The nanobody covered an exposed β-strand edge and the neighboring, glutamate-rich helix of its target, a type II toxin-antitoxin system HicB family antitoxin from Segatella. Its CDR3 loop paired with the strand and laid side chains across the helix.

Target sequence: MMEKIIVDVAWCDRNYGGSLGSNVPGAVVFTAPTLEALQKEAKESLEFHIEGLMENGEDVPEWLKNGDYEFEYNIIR

Starting nanobody: EVQLVESGGGLVQPGGSLRLSCAASGFTDSKSYDSWVRQAPGKGLEWVATIFDDGSDTDYVDSVKGRFTISRDNAKKSLYLQMNSLRAEDTAVYYCAKLLKMTRYRLSFYRGQGTLVTVSS

Predicted complex (target, then binder):
């Protein structure tokens, strides 16, 4: 069964902001001008975050490294 | 494993002061940035303050300049946020954050569980 990563999405002044749920170690936030762009940004920001964890010697769960996850978007406001 | 534990939140009247503390473990302070971020009820995360390098440089969001002071005690592995002249708009859960990587559109960091600050008369 794939892990589900919740993407919390909110409108923030002039763009959309997103953050990933707590089953991802650490935290990552990102912005995008449209909801469509935010979906692409969520994947790229997660990959960016995984790199940051590895570069800092932190453990990264295998399901994150293997891509064994799906995003589930939660629109706040 | 990195652990961040915030403390010092509470209920305070407008004009009052609080000092937030963040105890860090697993960090060696080789990274360049430590930050405070906050989340007001029903809102997204807002960056508040960052302390750079050895603590020689700091930066703040405009709404808190002159009222909040970020500081760090490297010997204690602790980050602080002194909050003075508090206003109702400062009500939020405050998190300390350790940046891993960033670009203009992305922040990658660790944060703790947060400490609630409520400013109400």
């Amino acid at each position: 069964m794939m892990e589900k990563i919740i993407v919390d999405v909110a409108w923030c002044d002039r763009n959309y902001g997103g953050s990933l749920g707590s089953n991802v170690p650490g935290a990552v936030v990102f912005t995008a001008p449209t909801l469509e762009a935010l979906q692409k940004e969520a994947k790229e920001s997660l990959e960016f975050h995984i790199e940051g964890l590895m570069e800092n010697g932190e453990d990264v769960p295998e399901w994150l490294k293997n891509g064994d996850y799906e995003f589930e978007y939660n629109i706040i406001r | 494993e990195v652990q961040l534990v915030e403390s010092g939140g509470g209920l305070v009247q407008p004009g009052g002061s609080l000092r937030l503390s963040c105890a860090a473990s697993g960090f060696t302070d080789s990274k360049s940035y430590d930050s405070w971020v906050r989340q007001a009820p029903g809102k997204g995360l807002e960056w508040v303050a960052t302390i750079f390098d050895d603590g020689s440089d700091t930066d703040y969001v405009d709404s808190v300049k002159g009222r909040f002071t970020i500081s760090r005690d490297n010997a204690k592995k602790s980050l602080y946020l002194q909050m003075n002249s508090l206003r109702a708009e400062d009500t939020a859960v405050y998190y300390c954050a350790k940046l891993l990587k960033m670009t203009r559109y992305r922040l990658s960091f660790y944060r703790g569980q947060g400490t609630l600050v409520t400013v109400s008369s």

All structures were predicted, and binding outcomes were computed from their interfaces rather than measured. Numbering is sequential along each chain, without an antibody scheme. Each mutant was built on and compared with the template, the best design up to that point.

K101->P replaced a CDR3 lysine that lay against target F48 and G52 and formed salt bridges with E51 and E55. Predicted binding went down. No reliable pose emerged; proline cannot pair with glutamates and may also have distorted the loop.

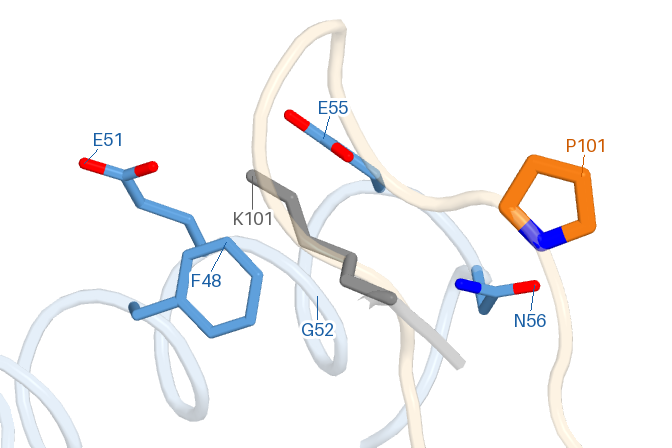
K101->P laid onto the template's pose, with the old side chain gray, the new one orange and target F48, E51, G52 and E55 blue. Each close-up shows one of several predicted models, with close polar atoms joined by dashes; some don't hold up in repeat predictions, and the text doesn't count them.

K101->G/S108->A removed the same lysine along with a serine that touched target F48 and hydrogen-bonded to H49. The mutant was predicted to bind less strongly than the template. It could not be placed confidently, and either loss of polar contacts could have been responsible.

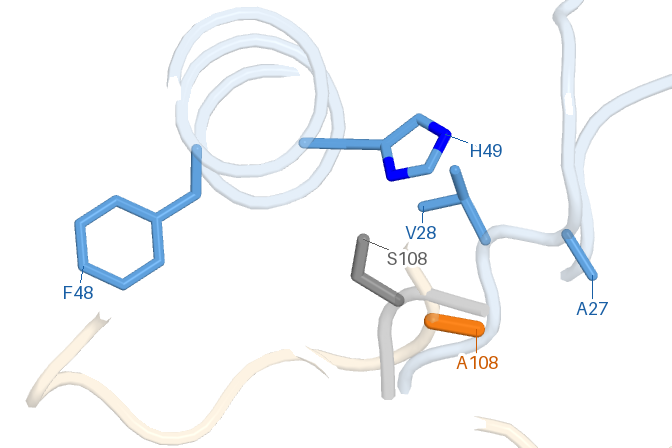
S108->A beside target A27, V28, F48 and H49.

Y110->K changed a tyrosine at the end of CDR3 that rested on target E58 and hydrogen-bonded to it. Modelled binding improved greatly, and this mutant became the template. The lysine still lay against E58 but now formed a salt bridge, suggesting that a positive charge suited this acidic loop residue better than a neutral hydroxyl.

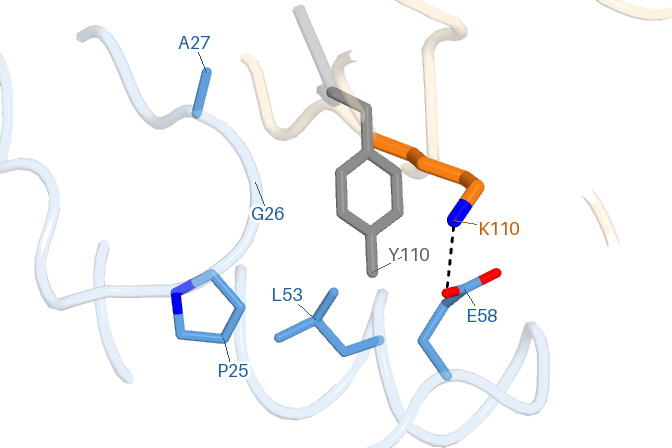
Y110->K beside target G26, A27, L53 and E58.

K101->F put an aromatic ring in place of the lysine bridging target E51 and E55. Computed binding went down sharply. The pose was uncertain, but hydrophobic bulk near target F48 apparently could not substitute for the charge.

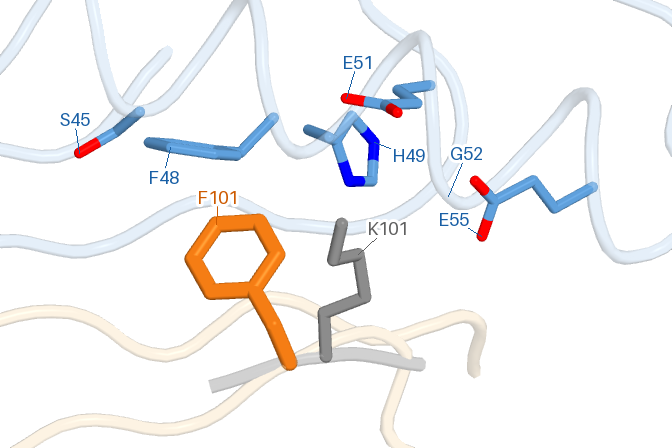
K101->F beside target F48, E51, G52 and E55.

Y105->A/S108->P altered a tyrosine whose backbone paired with target T31, and the serine bonded to target H49. This mutant was expected to bind far less strongly than the template. It had no dependable pose. Proline lacks both a hydroxyl and a backbone NH and may have disrupted the paired strand, although its effect was not separated from the alanine's.

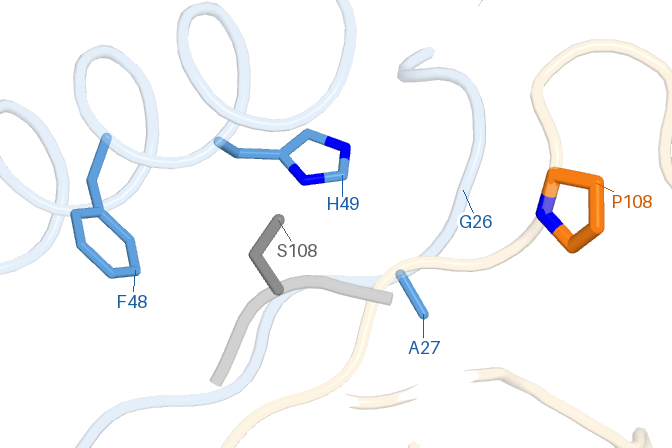
S108->P laid onto the template's pose, near target A27, F48 and H49.

R106->I/F109->E replaced an arginine that formed salt bridges with target E41 and E44, bonded to S45 and leaned on F48, plus a phenylalanine backbone-paired with target A27. Predicted binding worsened greatly, leaving no trustworthy pose. Removing a positive charge while adding a negative one probably suited this acidic surface poorly.

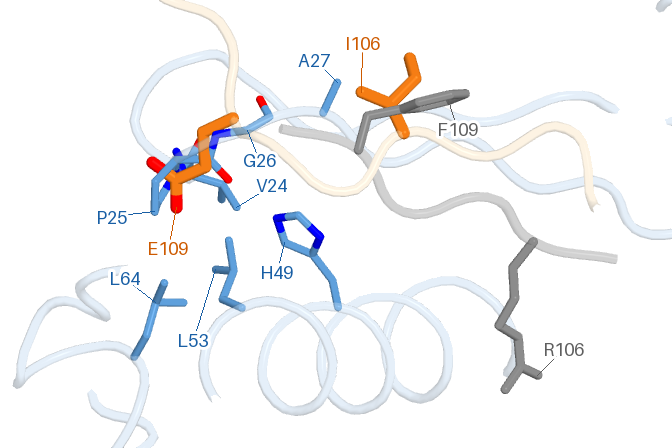
R106->I/F109->E laid onto the template's pose, with target G26, A27, H49 and L53.

K101->P/R106->W removed both the lysine paired with target E51 and E55 and the arginine paired with E41 and E44. Modelled binding fell steeply. The new contacts could not be read reliably, but neither replacement could have supplied those salt bridges.

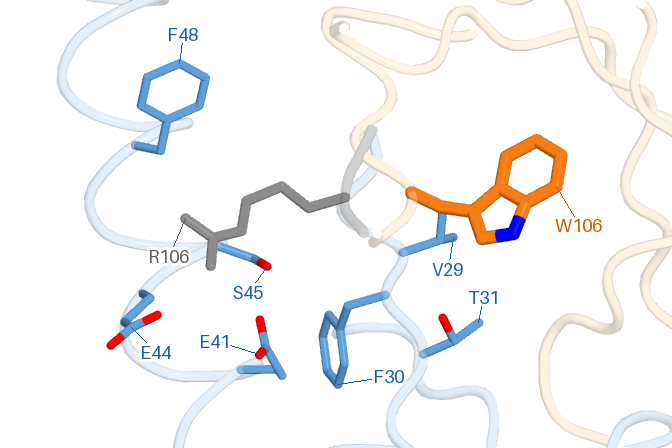
R106->W beside target F30, E41, E44, S45 and F48.

K101->F/T103->S changed that lysine again, together with a threonine that also touched target F48. The mutant was predicted to bind far more weakly than the template, and its placement was uncertain. Since K101->F alone had carried a large penalty, little could be learned about the serine.

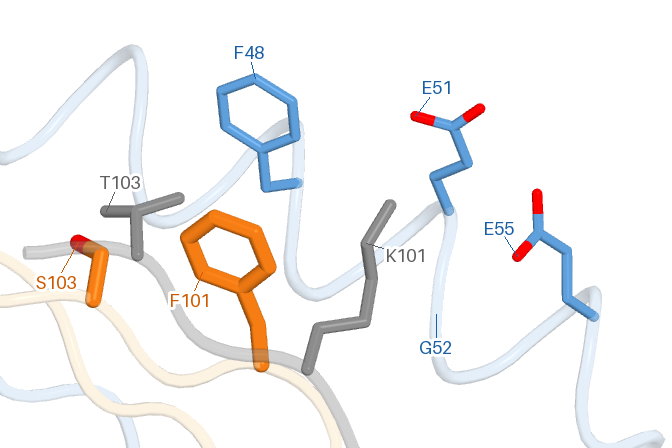
K101->F/T103->S beside target F48, E51, G52 and E55.

R106->W/F109->I exchanged the arginine on the target helix and the phenylalanine on target A27. Computed binding worsened greatly, with no convincing pose. Loss of the arginine's salt bridges was a plausible cause, though the β-branched isoleucine may have contributed.

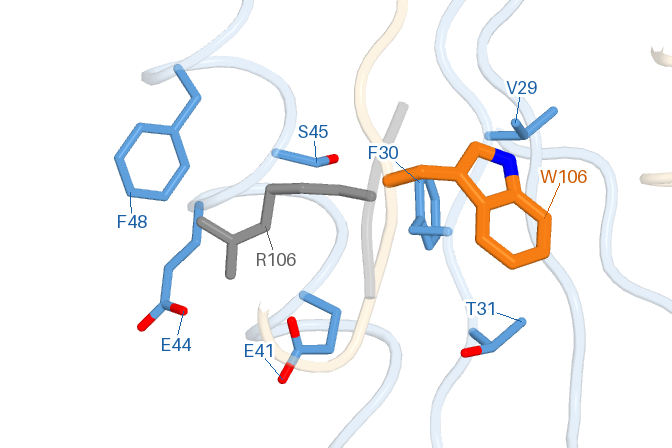
R106->W among target V29, F30, T31, E41, E44 and F48.

F52->S/Y105->N combined an edit in CDR2, where the phenylalanine made no consistent target contact, with one at the tyrosine backbone-paired to target T31. Predicted binding went up, and both edits entered the template. N105 kept the pairing and added hydrogen bonds to the T31 backbone and to target E41. Its short amide side chain plausibly explained the gain, but neither edit was tested alone.

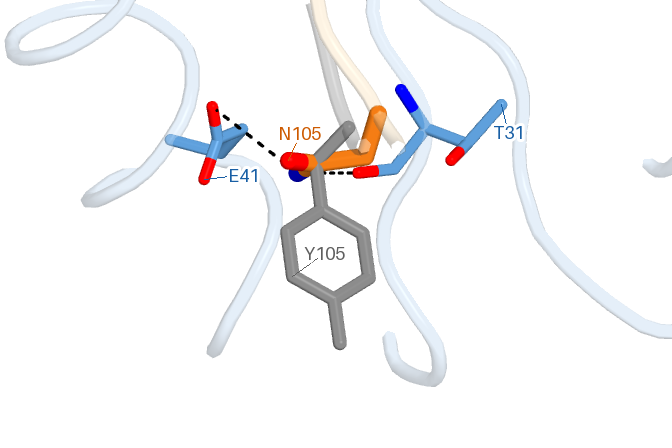
Y105->N beside target T31 and E41.

K101->P was repeated on this template, where the lysine lay along target F48, E51 and G52 and retained both salt bridges. The mutant was expected to bind far less strongly. Again no pose was dependable, suggesting that the contacts gained elsewhere could not make up for a proline here.

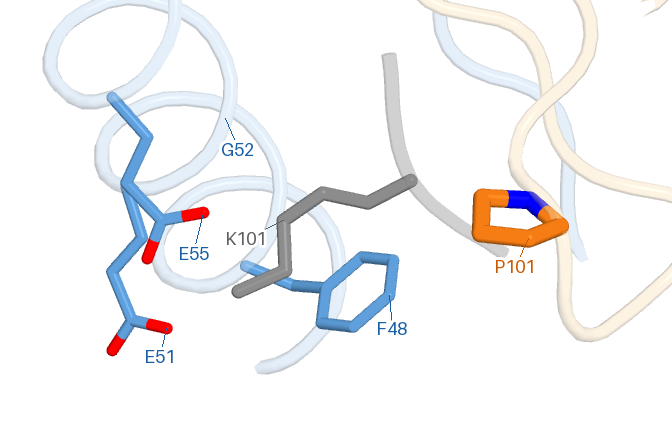
K101->P laid onto the template's pose, near target F48, E51, G52 and E55.

L100->M/R106->L changed a leucine resting on target G52, L53 and N56, and the arginine bridging target E41 and E44. Modelled binding worsened greatly. Methionine kept the same three partners, whereas L106 touched target F30, S45 and F48 without any salt bridge. Nanobody S108 also lost its packing against target F48 and H49, and nanobody K43 left target I76. The missing charge seemed the likelier cause, though the edits were not separated.

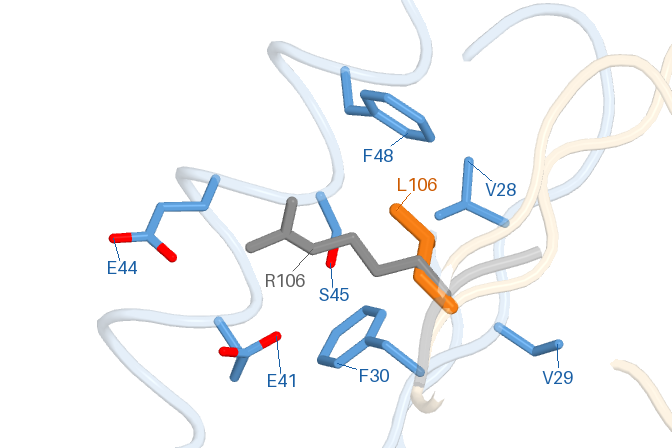
R106->L beside target F30, E41, E44, S45 and F48.

L107->V shortened a leucine that lay on target V29 and paired with its backbone. Computed binding went down. Valine preserved both contacts, but in the nanobody framework K43 lost target I76, and L45 lost its hydrogen bond to target S19 and its contact with A27. The shorter, β-branched side chain may have shifted how the whole domain sat.

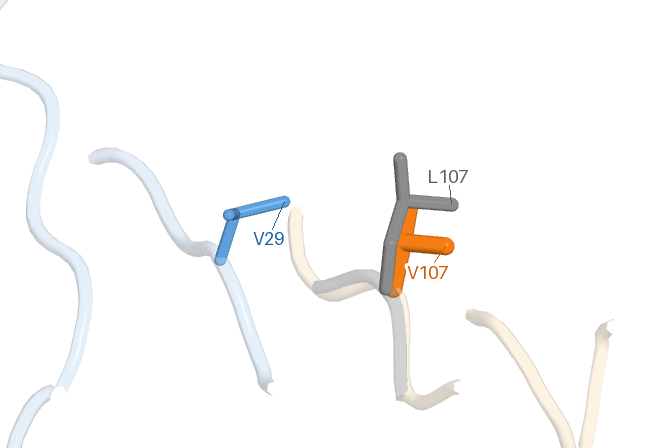
L107->V beside target V29.

L99->V altered a CDR3 leucine with no lasting target contact. The mutant was predicted to bind less strongly than the template. Valine made no such contact either. Nanobody F109 gained a contact with target V29, while framework L45 and R111 lost theirs with target A27 and G26, respectively, so L99 may have supported the interface indirectly.

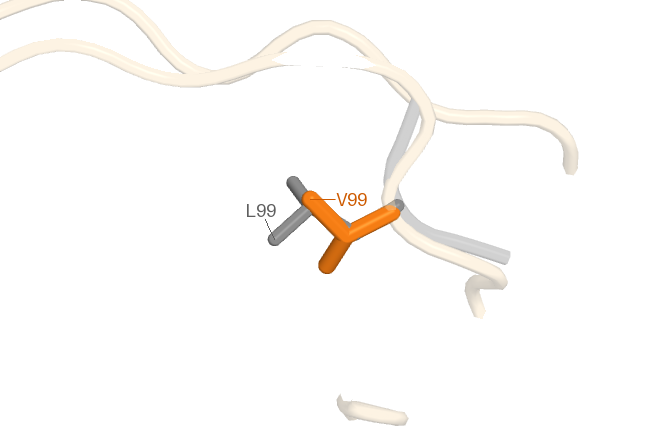
L99->V, with no target residue close enough to draw.

D29->F/D34->M replaced two CDR1 aspartates, neither in steady contact with the target. Predicted binding improved, and both edits were carried forward. The new residues also stayed off the interface. Nanobody K98 gained a hydrogen bond to target N56, while K101 lost its salt bridge to target E51 and S108 its packing against target H49. These shifts did not clearly explain the gain; reduced repulsion from an acidic target was one possibility.

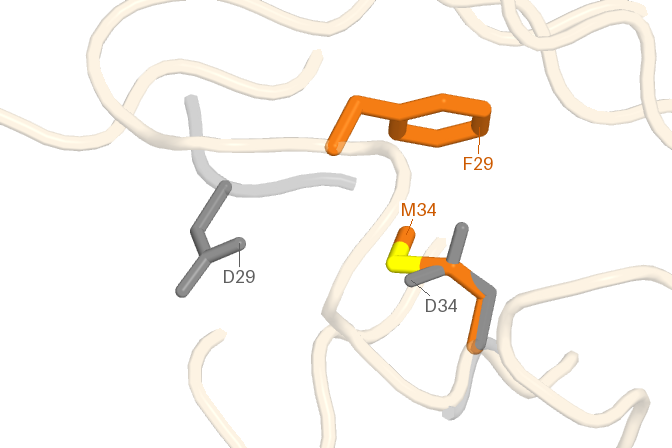
D29->F/D34->M, with the old nanobody laid onto the new pose and no target residue close enough to draw.

F109->Y added a hydroxyl to the phenylalanine that rested on target A27 and paired with its backbone. Modelled binding stayed about level, and the template was kept. Tyrosine held both contacts, and changes elsewhere may have offset each other: nanobody L100 and S108 gained interactions with target N56 and H49, while R106 lost its hydrogen bond to target S45 and L107 its packing against V29.

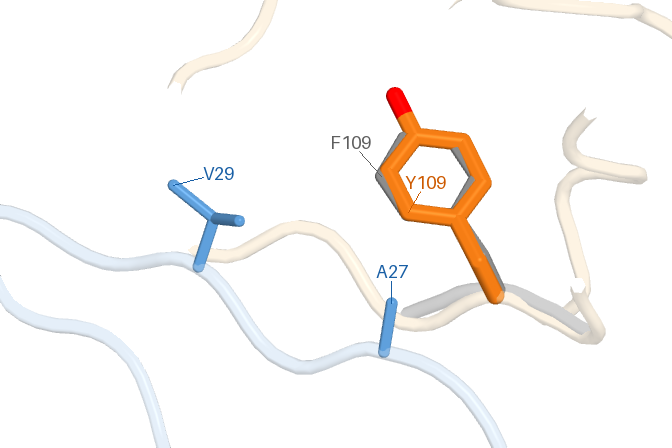
F109->Y beside target A27 and V29.

The best design overall carried D29->F/D34->M/F52->S/Y105->N/Y110->K and was predicted to bind far more strongly than the start, in a confidently modelled pose.

Final nanobody: EVQLVESGGGLVQPGGSLRLSCAASGFTFSKSYMSWVRQAPGKGLEWVATISDDGSDTDYVDSVKGRFTISRDNAKKSLYLQMNSLRAEDTAVYYCAKLLKMTRNRLSFKRGQGTLVTVSS

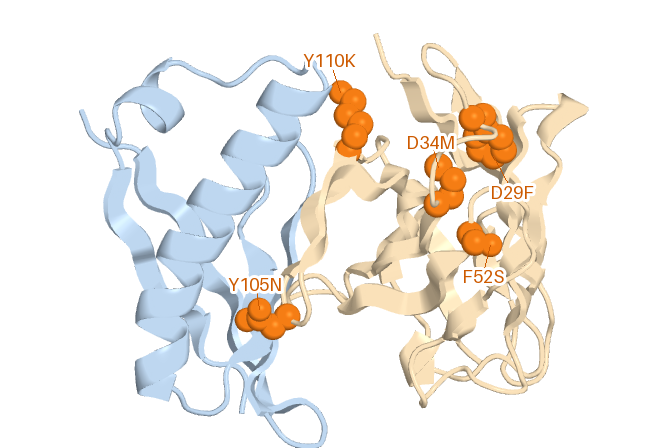
The final complex, with the target pale blue, the nanobody pale orange and side chains that differ from the start as orange spheres.

Overall, the predictions favored a CDR3 that paired with the target's strand and met its glutamates with long, positive side chains. Nanobody positions 105, 107 and 109 supplied the backbone pairing to target T31, V29 and A27. The best design had asparagine at 105, leucine outranked valine at 107, and phenylalanine or tyrosine served at 109. The charges came from R106 facing target E41 and E44, K101 facing E55, and K110 facing E58, the last being the only gain traced to a single edit. Around them, nanobody L100, T103 and S108 covered the helix, the serine's hydroxyl reaching target H49, while framework K43, L45 and R111 extended the interface.

Away from the contacts, the predictions preferred leucine to valine at nanobody position 99, and F29 with M34 to the two aspartates. They disfavored every mutant that removed the positive charge at 101 or 106, replaced the serine at 108, or put proline into this loop.